The target was a putative zinc ribbon domain-containing protein from Flavobacteriaceae.

Target sequence: MKPVICQSCGLPFTIEISGTNRDGSKNMDYCINCFKNGEFVDHSLSLHELEIKLLEMAEIHNEISLEEAQQIIRILPDLKRWKMSSI

Starting antibody Fv, with heavy (HC) and light (LC) chains each numbered sequentially: VH: QVQLVQSGAEVKKPGASVKVSCKASGYFFYFLALNWMRQAPGQGLEWMGWIDLQDGETTYADKFQGRVTFTLDTSISTAYMELSRLRSDDTAVYYCAREFPYNPDGVTYINIWGQGTLVTVSS VL: DVVMTQSPLSLPVTLGQPASISCRSSQSLLDSDGNSDLHWYLQKPGQSPQLLIYLASKRYSGVPDRFSGSGSGTDFTLKISRVEAEDVGVYYCMQDTEDTATFGQGTKLEIK

In silico complex, binder last:
């Protein structure tokens, strides 16, 4: 089984919550929380801020486990959004 | 602290059906696949099948094909397993368990299990 | 269907001694990436199963390093270098190579 994960936030997503392109079609690289109308929702988001948000999802909101947050954080630099912009 | 919370124990007669619920904490879209297992008293684990949360596609183990149905209600982060035409040898603890991606190369594994739901089938 | 065979089915061990559990599959568990899709679980008394080892040899987060897995293809081994009281329970191997899964029969580990 191969997961589809958001190439911005690293979280898995379903087709129902996929991002949208400028023409309204679905974007299968990013989830709706990260990508709408052909643009990132938060185009100034940094990897460090995203890491903090993932840890908050685990420790404050109980939405993922701490181990899962740490696994996602480890792969963030290799995702499409981050691979060329930070280095 | 992520939890899968299952519905309570049930007692059923042969020929009836049972529907076990499995509620996830947080948003359901963080689960890519949900597996169902059972364990008869004093026996080993038995895989019943899985449901893909992305497209709702189901795979059932051959033994349960035609008797088991997996469904989802994503609005309440809840999955269901329904087993029909119950027999006494369906007495078991039923578990839901989720898969989560380990990395983008498609490695998945079952990492979190529900607490189990005892279903007793007796006349 | 893939048949998973564990041995031994009962494993009494003296506290502090090593333990070894074997798992054999009826067909190769190698996937197209060269990984063996074989996982090990522990079910402690009164608890749900918990993941120990995935892909034959990789320890899951938080699992002590006294647990190790080895093997490839059809023959796999779980080792505990020094058994502790908290290690009591039933150990299962599980394969998931082709969109279905199969558990071994389980190995009950007890302190003698």
């Amino acid at each position: 089984m191969k997961p589809v994960i958001c190439q911005s936030c690293g979280l898995p997503f379903t087709i129902e919550i996929s991002g949208t392109n400028r023409d309204g079609s679905k974007n299968m690289d990013y989830c709706i929380n990260c990508f709408k109308n052909g643009e990132f929702v938060d185009h100034s988001l940094s990897l460090h801020e995203l890491e903090i948000k993932l840890l908050e999802m685990a420790e404050i909101h109980n939405e993922i486990s701490l181990e899962e947050a740490q696994q996602i954080i480890r792969i963030l630099p290799d995702l499409k959004r981050w691979k060329m912009s930070s280095i | 602290q992520v939890q899968l919370v299952q519905s309570g124990a049930e007692v059923k007669k042969p020929g009836a059906s049972v529907k076990v619920s499995c509620k996830a904490s947080g948003y359901f879209f963080y689960f890519l696949a949900l597996n169902w297992m059972r364990q008869a008293p004093g026996q080993g684990l038995e895989w019943m099948g899985w449901i893909d949360l992305q497209d709702g596609e189901t795979t059932y183990a051959d033994k349960f094909q035609g008797r088991v149905t997996f469904t989802l209600d994503t609005s309440i982060s809840t999955a269901y397993m329904e087993l029909s035409r119950l027999r006494s040898d369906d007495t078991a603890v039923y578990y839901c368990a989720r898969e989560f991606p380990y990395n983008p190369d498609g490695v998945t594994y079952i990492n979190i299990w529900g607490q189990g739901t005892l279903v007793t089938v007796s006349s | 269907d893939v048949v998973m065979t564990q041995s031994p089915l009962s494993l009494p061990v003296t506290l502090g001694q090593p333990a070894s559990i074997s798992c054999r599959s009826s067909q190769s568990l190698l996937d197209s990436d060269g990984n063996s899709d074989l996982h090990w679980y522990l079910q402690k008394p009164g608890q749900s199963p918990q993941l120990l080892i995935y892909l034959a040899s990789k320890r899951y987060s938080g699992v002590p390093d006294r647990f190790s897995g080895s093997g490839s293809g059809t023959d796999f081994t779980l080792k505990i270098s020094r058994v502790e009281a908290e290690d009591v329970g039933v150990y299962y191997c599980m394969q998931d190579t082709e969109d279905t899964a199969t558990f071994g029969q389980g190995t009950k580990l007890e302190i003698k």

All structures and effects on binding described here were computed predictions, not measurements.

## Mutant 1

Changing HC Asn103 to Asp and HC Asp105 to Asn left predicted affinity about the same. The exchange moved a negative charge within CDR-H3, but neither this mutant nor the starting design could be placed reliably on the target. The starting design remained the incumbent, the best so far.

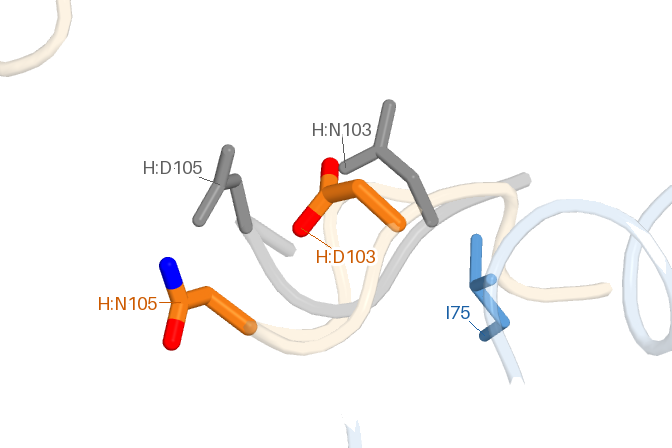
HC Asn103 to Asp and Asp105 to Asn with target Ile75, showing old side chains in gray, new ones in orange and target residues in blue. Here and below, any dashes link polar atoms that lie close in one sampled model; the description keeps to bonds found in a majority of the models.

## Mutant 2

HC Tyr102 to Phe with HC Val107 to Asn was predicted to improve binding, and this mutant became the incumbent. A defined complex emerged, in which HC Phe102 lay against target Gln71 and hydrogen-bonded to it through the backbone, while HC Asn107 grazed target Lys2. Either CDR-H3 change, or both, could have been responsible.

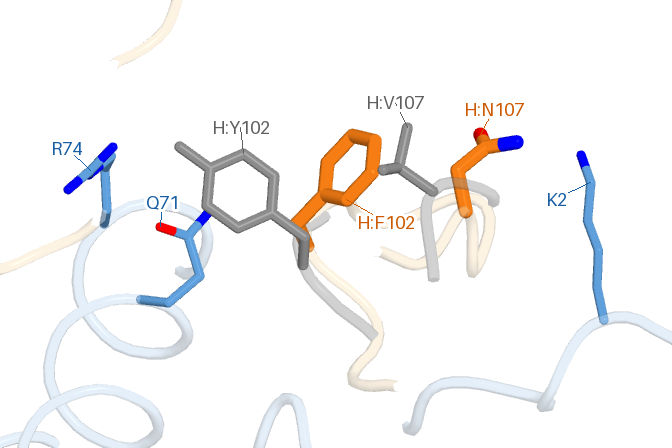
HC Tyr102 to Phe and Val107 to Asn, with target Lys2, Gln71 and Arg74.

## Mutant 3

With HC Gln54 to Ile and LC Tyr60 to His, predicted affinity was far lower. In the incumbent, the CDR-H2 glutamine rested on target Thr14 and the CDR-L2 tyrosine on target Glu67. The mutant had no dependable binding mode, and the effects of the two changes could not be separated.

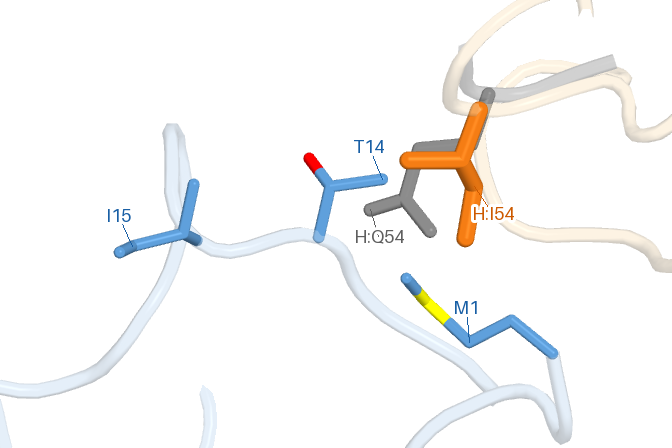
HC Gln54 to Ile, overlaid on the incumbent's pose, with target Met1, Thr14 and Ile15.

## Mutant 4

HC Gly106 to Val with LC Tyr54 to Asp came out far behind in the prediction. The glycine had lightly touched target Lys2, Pro3 and Ile5, and the framework tyrosine had brushed target Gln71 and Arg74. The complex now became uncertain, perhaps because valine crowded or strained CDR-H3, or because aspartate could not replace an aromatic ring.

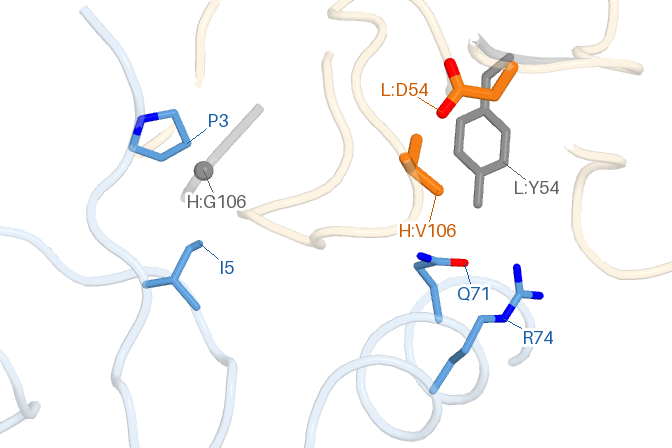
HC Gly106 to Val and LC Tyr54 to Asp, overlaid on the incumbent's pose, with target Pro3, Ile5, Gln71 and Arg74.

## Mutant 5

Combining HC Gln54 to Leu with LC Tyr54 to His was predicted to impair binding severely. No reliable placement remained. Leucine removed a polar amide beside target Thr14, and histidine put a smaller ring near target Gln71 and Arg74; either might have caused the loss.

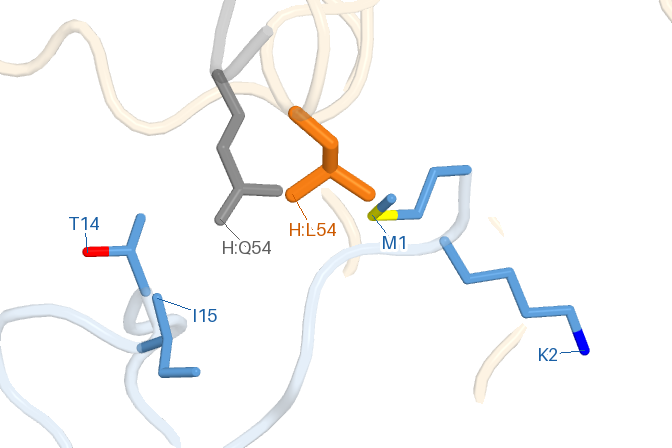
HC Gln54 to Leu, overlaid on the incumbent's pose, with target Met1, Lys2, Thr14 and Ile15.

## Mutant 6

HC Asn111 to Thr was predicted to stabilize the complex greatly and was carried forward. Asparagine had hydrogen-bonded to target Glu68; threonine kept that bond and also packed against the glutamate. Its branched side chain, offering both a hydroxyl and a methyl group, probably fitted this helical surface more closely.

The effects spread. HC Phe100 gained packing against target Pro12 and Ile64, and HC Asn107 a hydrogen bond to target Lys2. Meanwhile, backbone hydrogen bonds from HC Tyr27 to target Glu63 and from HC Phe102 to target Gln71 disappeared, as did contact between HC Phe31 and target Ile17.

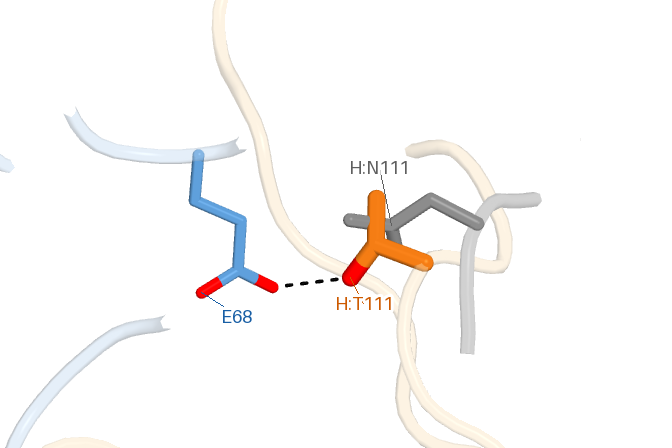
HC Asn111 to Thr, with target Glu68.

## Mutant 7

LC Ser61 to Gln was far inferior to the new incumbent by the score. Serine had nestled against target Glu67, Gln70 and Gln71, hydrogen-bonding to the last. With glutamine the binding mode became uncertain, suggesting that this spot on the helix had no room for a longer side chain, even a polar one.

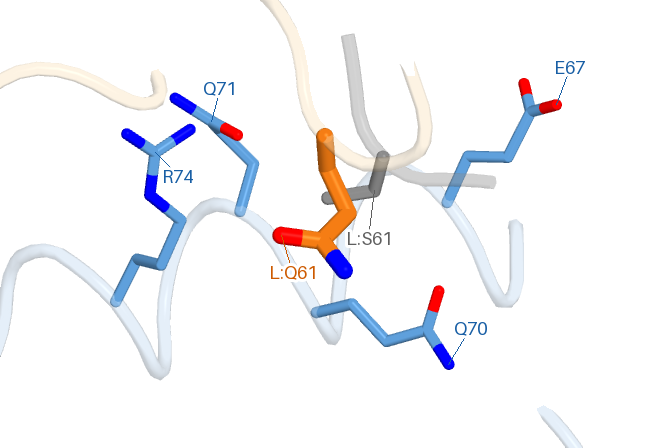
LC Ser61 to Gln, with target Glu67, Gln70, Gln71 and Arg74.

## Mutant 8

Predicted affinity was higher after HC Phe29 to Ile and HC Pro104 to Leu, and both were kept. HC position 29 made no consistent target contact in either form. At HC position 104, leucine preserved proline's packing against target Ile75 and also reached target Asp78. That wider coverage was a plausible cause, although the change was never tested alone.

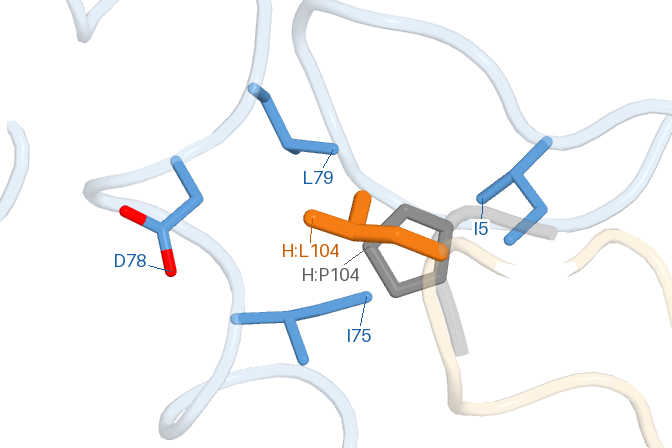
HC Pro104 to Leu, with target Ile5, Ile75, Asp78 and Leu79.

## Mutant 9

LC Ser61 to Arg was predicted to destabilize the complex sharply. The incumbent's serine sat against target Glu67, Gln70 and Gln71, bonding to Gln71 through both backbone and side chain. Arginine might have paired with the glutamate, yet no well-defined complex resulted. As with glutamine, size seemed the likely obstacle.

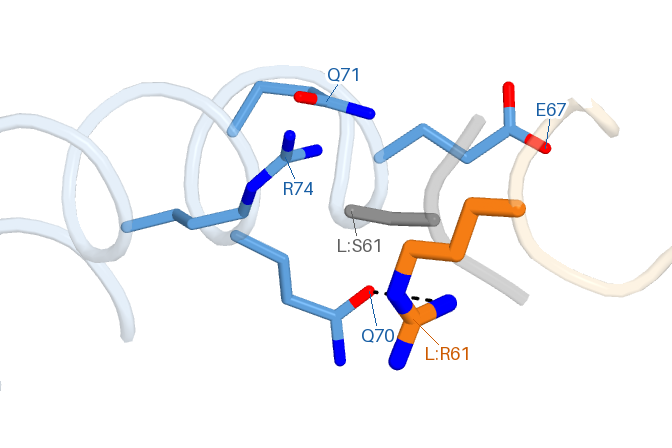
LC Ser61 to Arg, with target Glu67, Gln70, Gln71 and Arg74.

## Mutant 10

HC Gly106 to Trp with HC Thr108 to Glu gave much lower predicted affinity. Glycine had skimmed target Lys2 and Pro3, and threonine had leaned on that proline; the mutant could not be positioned reliably. Both replacements of HC Gly106 were consistent with a need for smallness or flexibility there, though each came with another change.

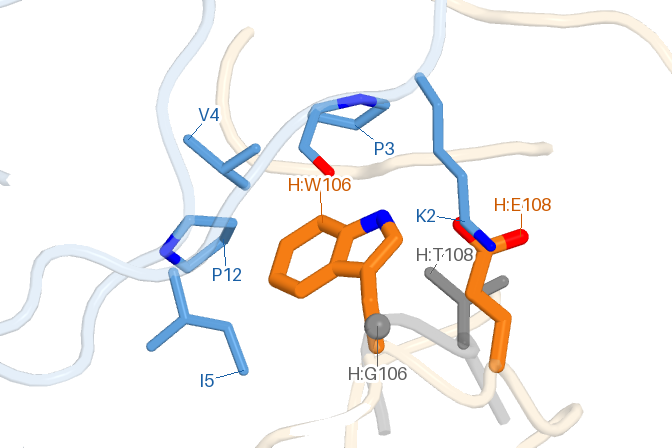
HC Gly106 to Trp and Thr108 to Glu, with target Lys2, Pro3, Val4, Ile5 and Pro12.

## Mutant 11

HC Asp55 to Ser with HC Asn103 to Asp came out ahead in the prediction and became the incumbent. The contacts did not explain the gain. HC position 55 had no persistent partner on the target, and HC position 103 only brushed target Ile5 and Ile75, before and after.

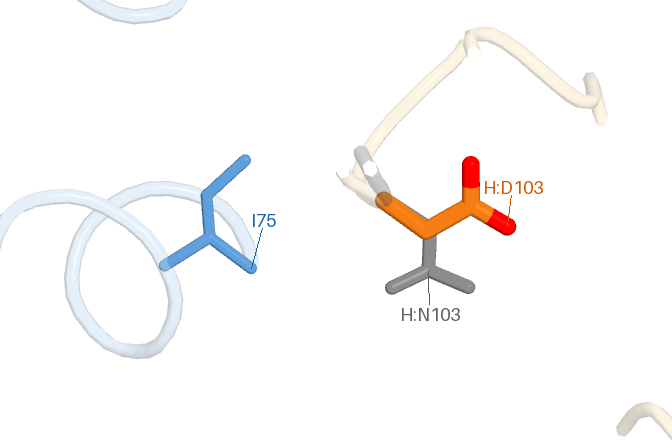
HC Asn103 to Asp, with target Ile75.

## Mutant 12

HC Pro101 to Ala, together with the reversion HC Thr111 to Asn, was predicted to impair binding greatly. Proline had covered target Pro3, Ile5 and Pro12, whereas alanine reached only Pro12. Asparagine retained the hydrogen bond to target Glu68 without threonine's packing.

The antibody also shifted. It gained hydrogen bonds to target Thr14 and Asn62, which apparently did not compensate for packing lost here and at target Glu63, Ile72 and Asp78.

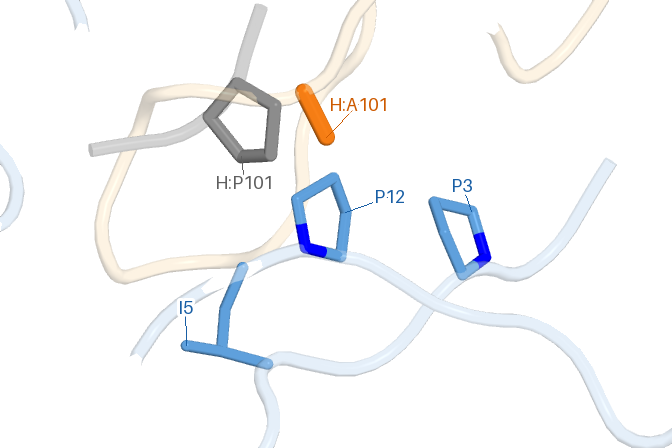
HC Pro101 to Ala, with target Pro3, Ile5 and Pro12.

## Mutant 13

The mutant bearing LC Tyr60 to Asp and LC Ser61 to Tyr was much inferior by the score. Aspartate hydrogen-bonded to target Gln71 but gave up the ring's packing against target Glu67 and Gln71, and its charge may have repelled the glutamate. LC Tyr61 still met target Glu67 and Gln70 but lacked serine's bonds to Gln71. HC packing against target Glu63 and Glu68 also diminished.

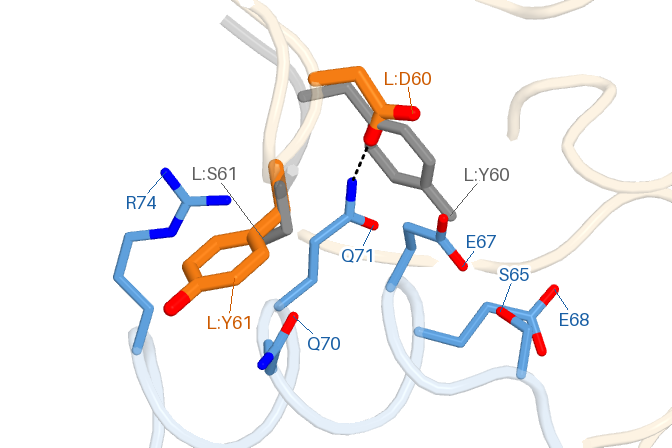
LC Tyr60 to Asp and Ser61 to Tyr, with target residues including Glu67, Gln70 and Gln71.

## Mutant 14

After LC Asp33 to Asn and LC Tyr60 to Ala, predicted affinity was far lower. The first change removed a marginal contact with target Lys2. The second left only a slight touch on target Glu67, and the backbone hydrogen bond from LC Arg59 to target Arg74 vanished, along with some HC packing. The missing ring was the likelier cause.

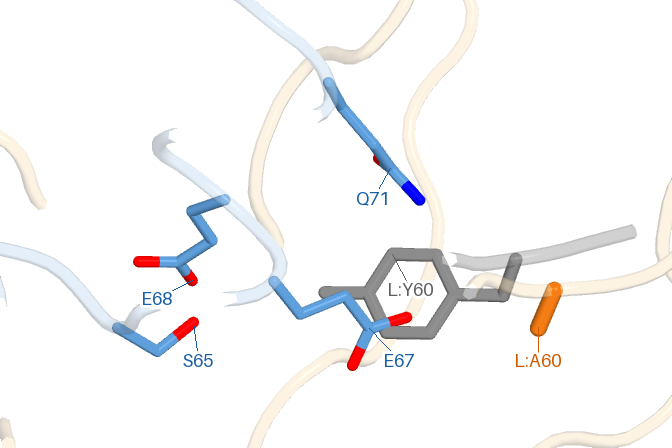
LC Tyr60 to Ala, with target Ser65, Glu67, Glu68 and Gln71.

## Mutant 15

HC Pro101 to Ala with LC Tyr60 to Ala was predicted to destabilize the complex severely. HC Ala101 made only glancing contact with target Pro3, Ile5 and Pro12, and LC Ala60 merely grazed target Arg74. The neighboring LC Ser61 lost its hydrogen bonds to target Gln71, suggesting that the ring had helped seat CDR-L2.

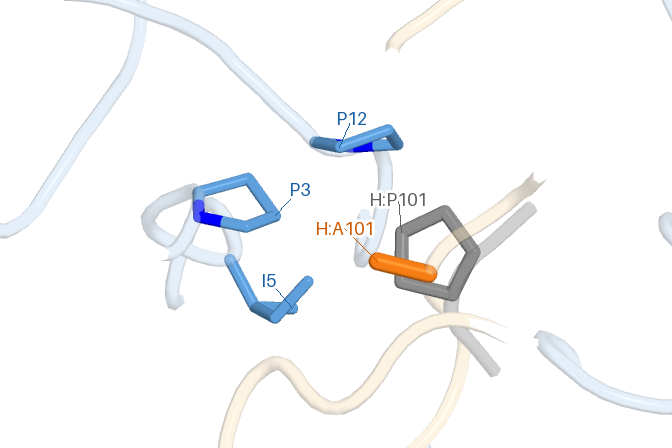
HC Pro101 to Ala, with target Pro3, Ile5 and Pro12.

## Mutant 16

HC Pro101 to Ala with LC Tyr60 to Phe came out about level in the prediction, so the incumbent stayed. Alanine packed only against target Pro12, but phenylalanine preserved tyrosine's contacts with target Glu67 and Gln71.

This mutant differed from the previous one only at LC position 60, indicating that the ring mattered while tyrosine's hydroxyl seemed dispensable. The tolerance of HC Ala101 here also pointed to the loss of HC Thr111 as the main liability in mutant 12.

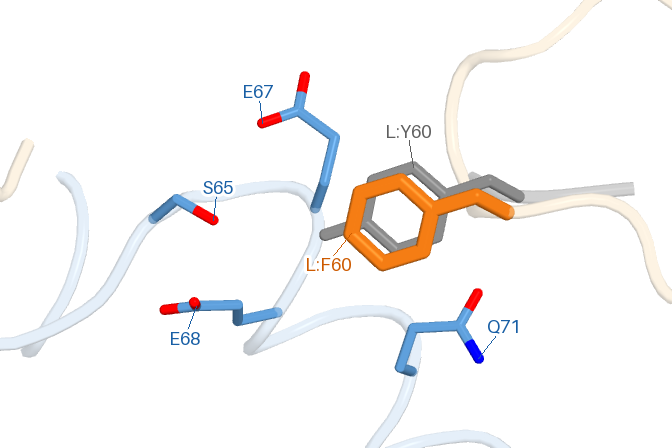
LC Tyr60 to Phe, with target Ser65, Glu67, Glu68 and Gln71.

## What the predictions favored

Mutant 11 was the best design overall, with predicted affinity far higher than at the start. Its changes all lay in the HC: Phe29 to Ile, Asp55 to Ser, Tyr102 to Phe, Asn103 to Asp, Pro104 to Leu, Val107 to Asn and Asn111 to Thr.

Final sequence: VH: QVQLVQSGAEVKKPGASVKVSCKASGYFIYFLALNWMRQAPGQGLEWMGWIDLQSGETTYADKFQGRVTFTLDTSISTAYMELSRLRSDDTAVYYCAREFPFDLDGNTYITIWGQGTLVTVSS VL: DVVMTQSPLSLPVTLGQPASISCRSSQSLLDSDGNSDLHWYLQKPGQSPQLLIYLASKRYSGVPDRFSGSGSGTDFTLKISRVEAEDVGVYYCMQDTEDTATFGQGTKLEIK

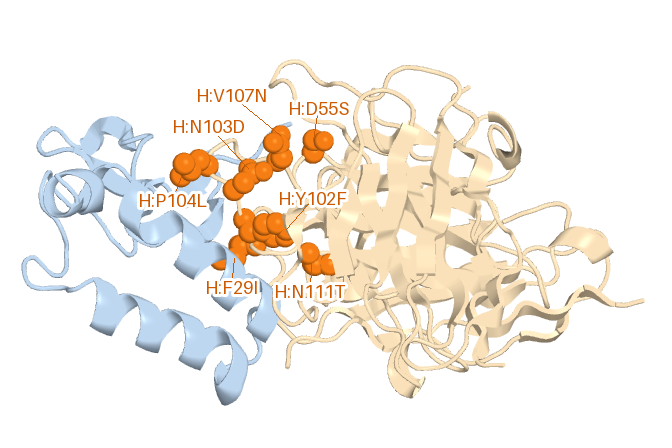
The final complex, with the target in pale blue, the binder in pale orange and side chains that differ from the start as orange spheres.

The predictions favored close packing combined with polar bonds along the target helix bearing Glu67, Glu68 and Gln71. The clearest preferences were for threonine at HC position 111 against target Glu68, an aromatic ring at LC position 60 against target Glu67 and Gln71, and a small, hydrogen-bonding serine at LC position 61.

Other modelled contacts were not tested individually. HC Arg98 formed a salt bridge with target Glu68, the aromatic HC Tyr30 and Phe100 covered the nonpolar target residues Pro12 and Ile64, and HC Phe102 and Leu104 met target Gln71 and Ile75, respectively. The polar HC Asn107 bonded to target Lys2.

The predictions disfavored long side chains at LC position 61 and loss of the ring at LC position 60. On weaker evidence from paired changes, they also argued against enlarging HC Gly106, making HC Gln54 hydrophobic, or replacing HC Thr108 or LC Tyr54.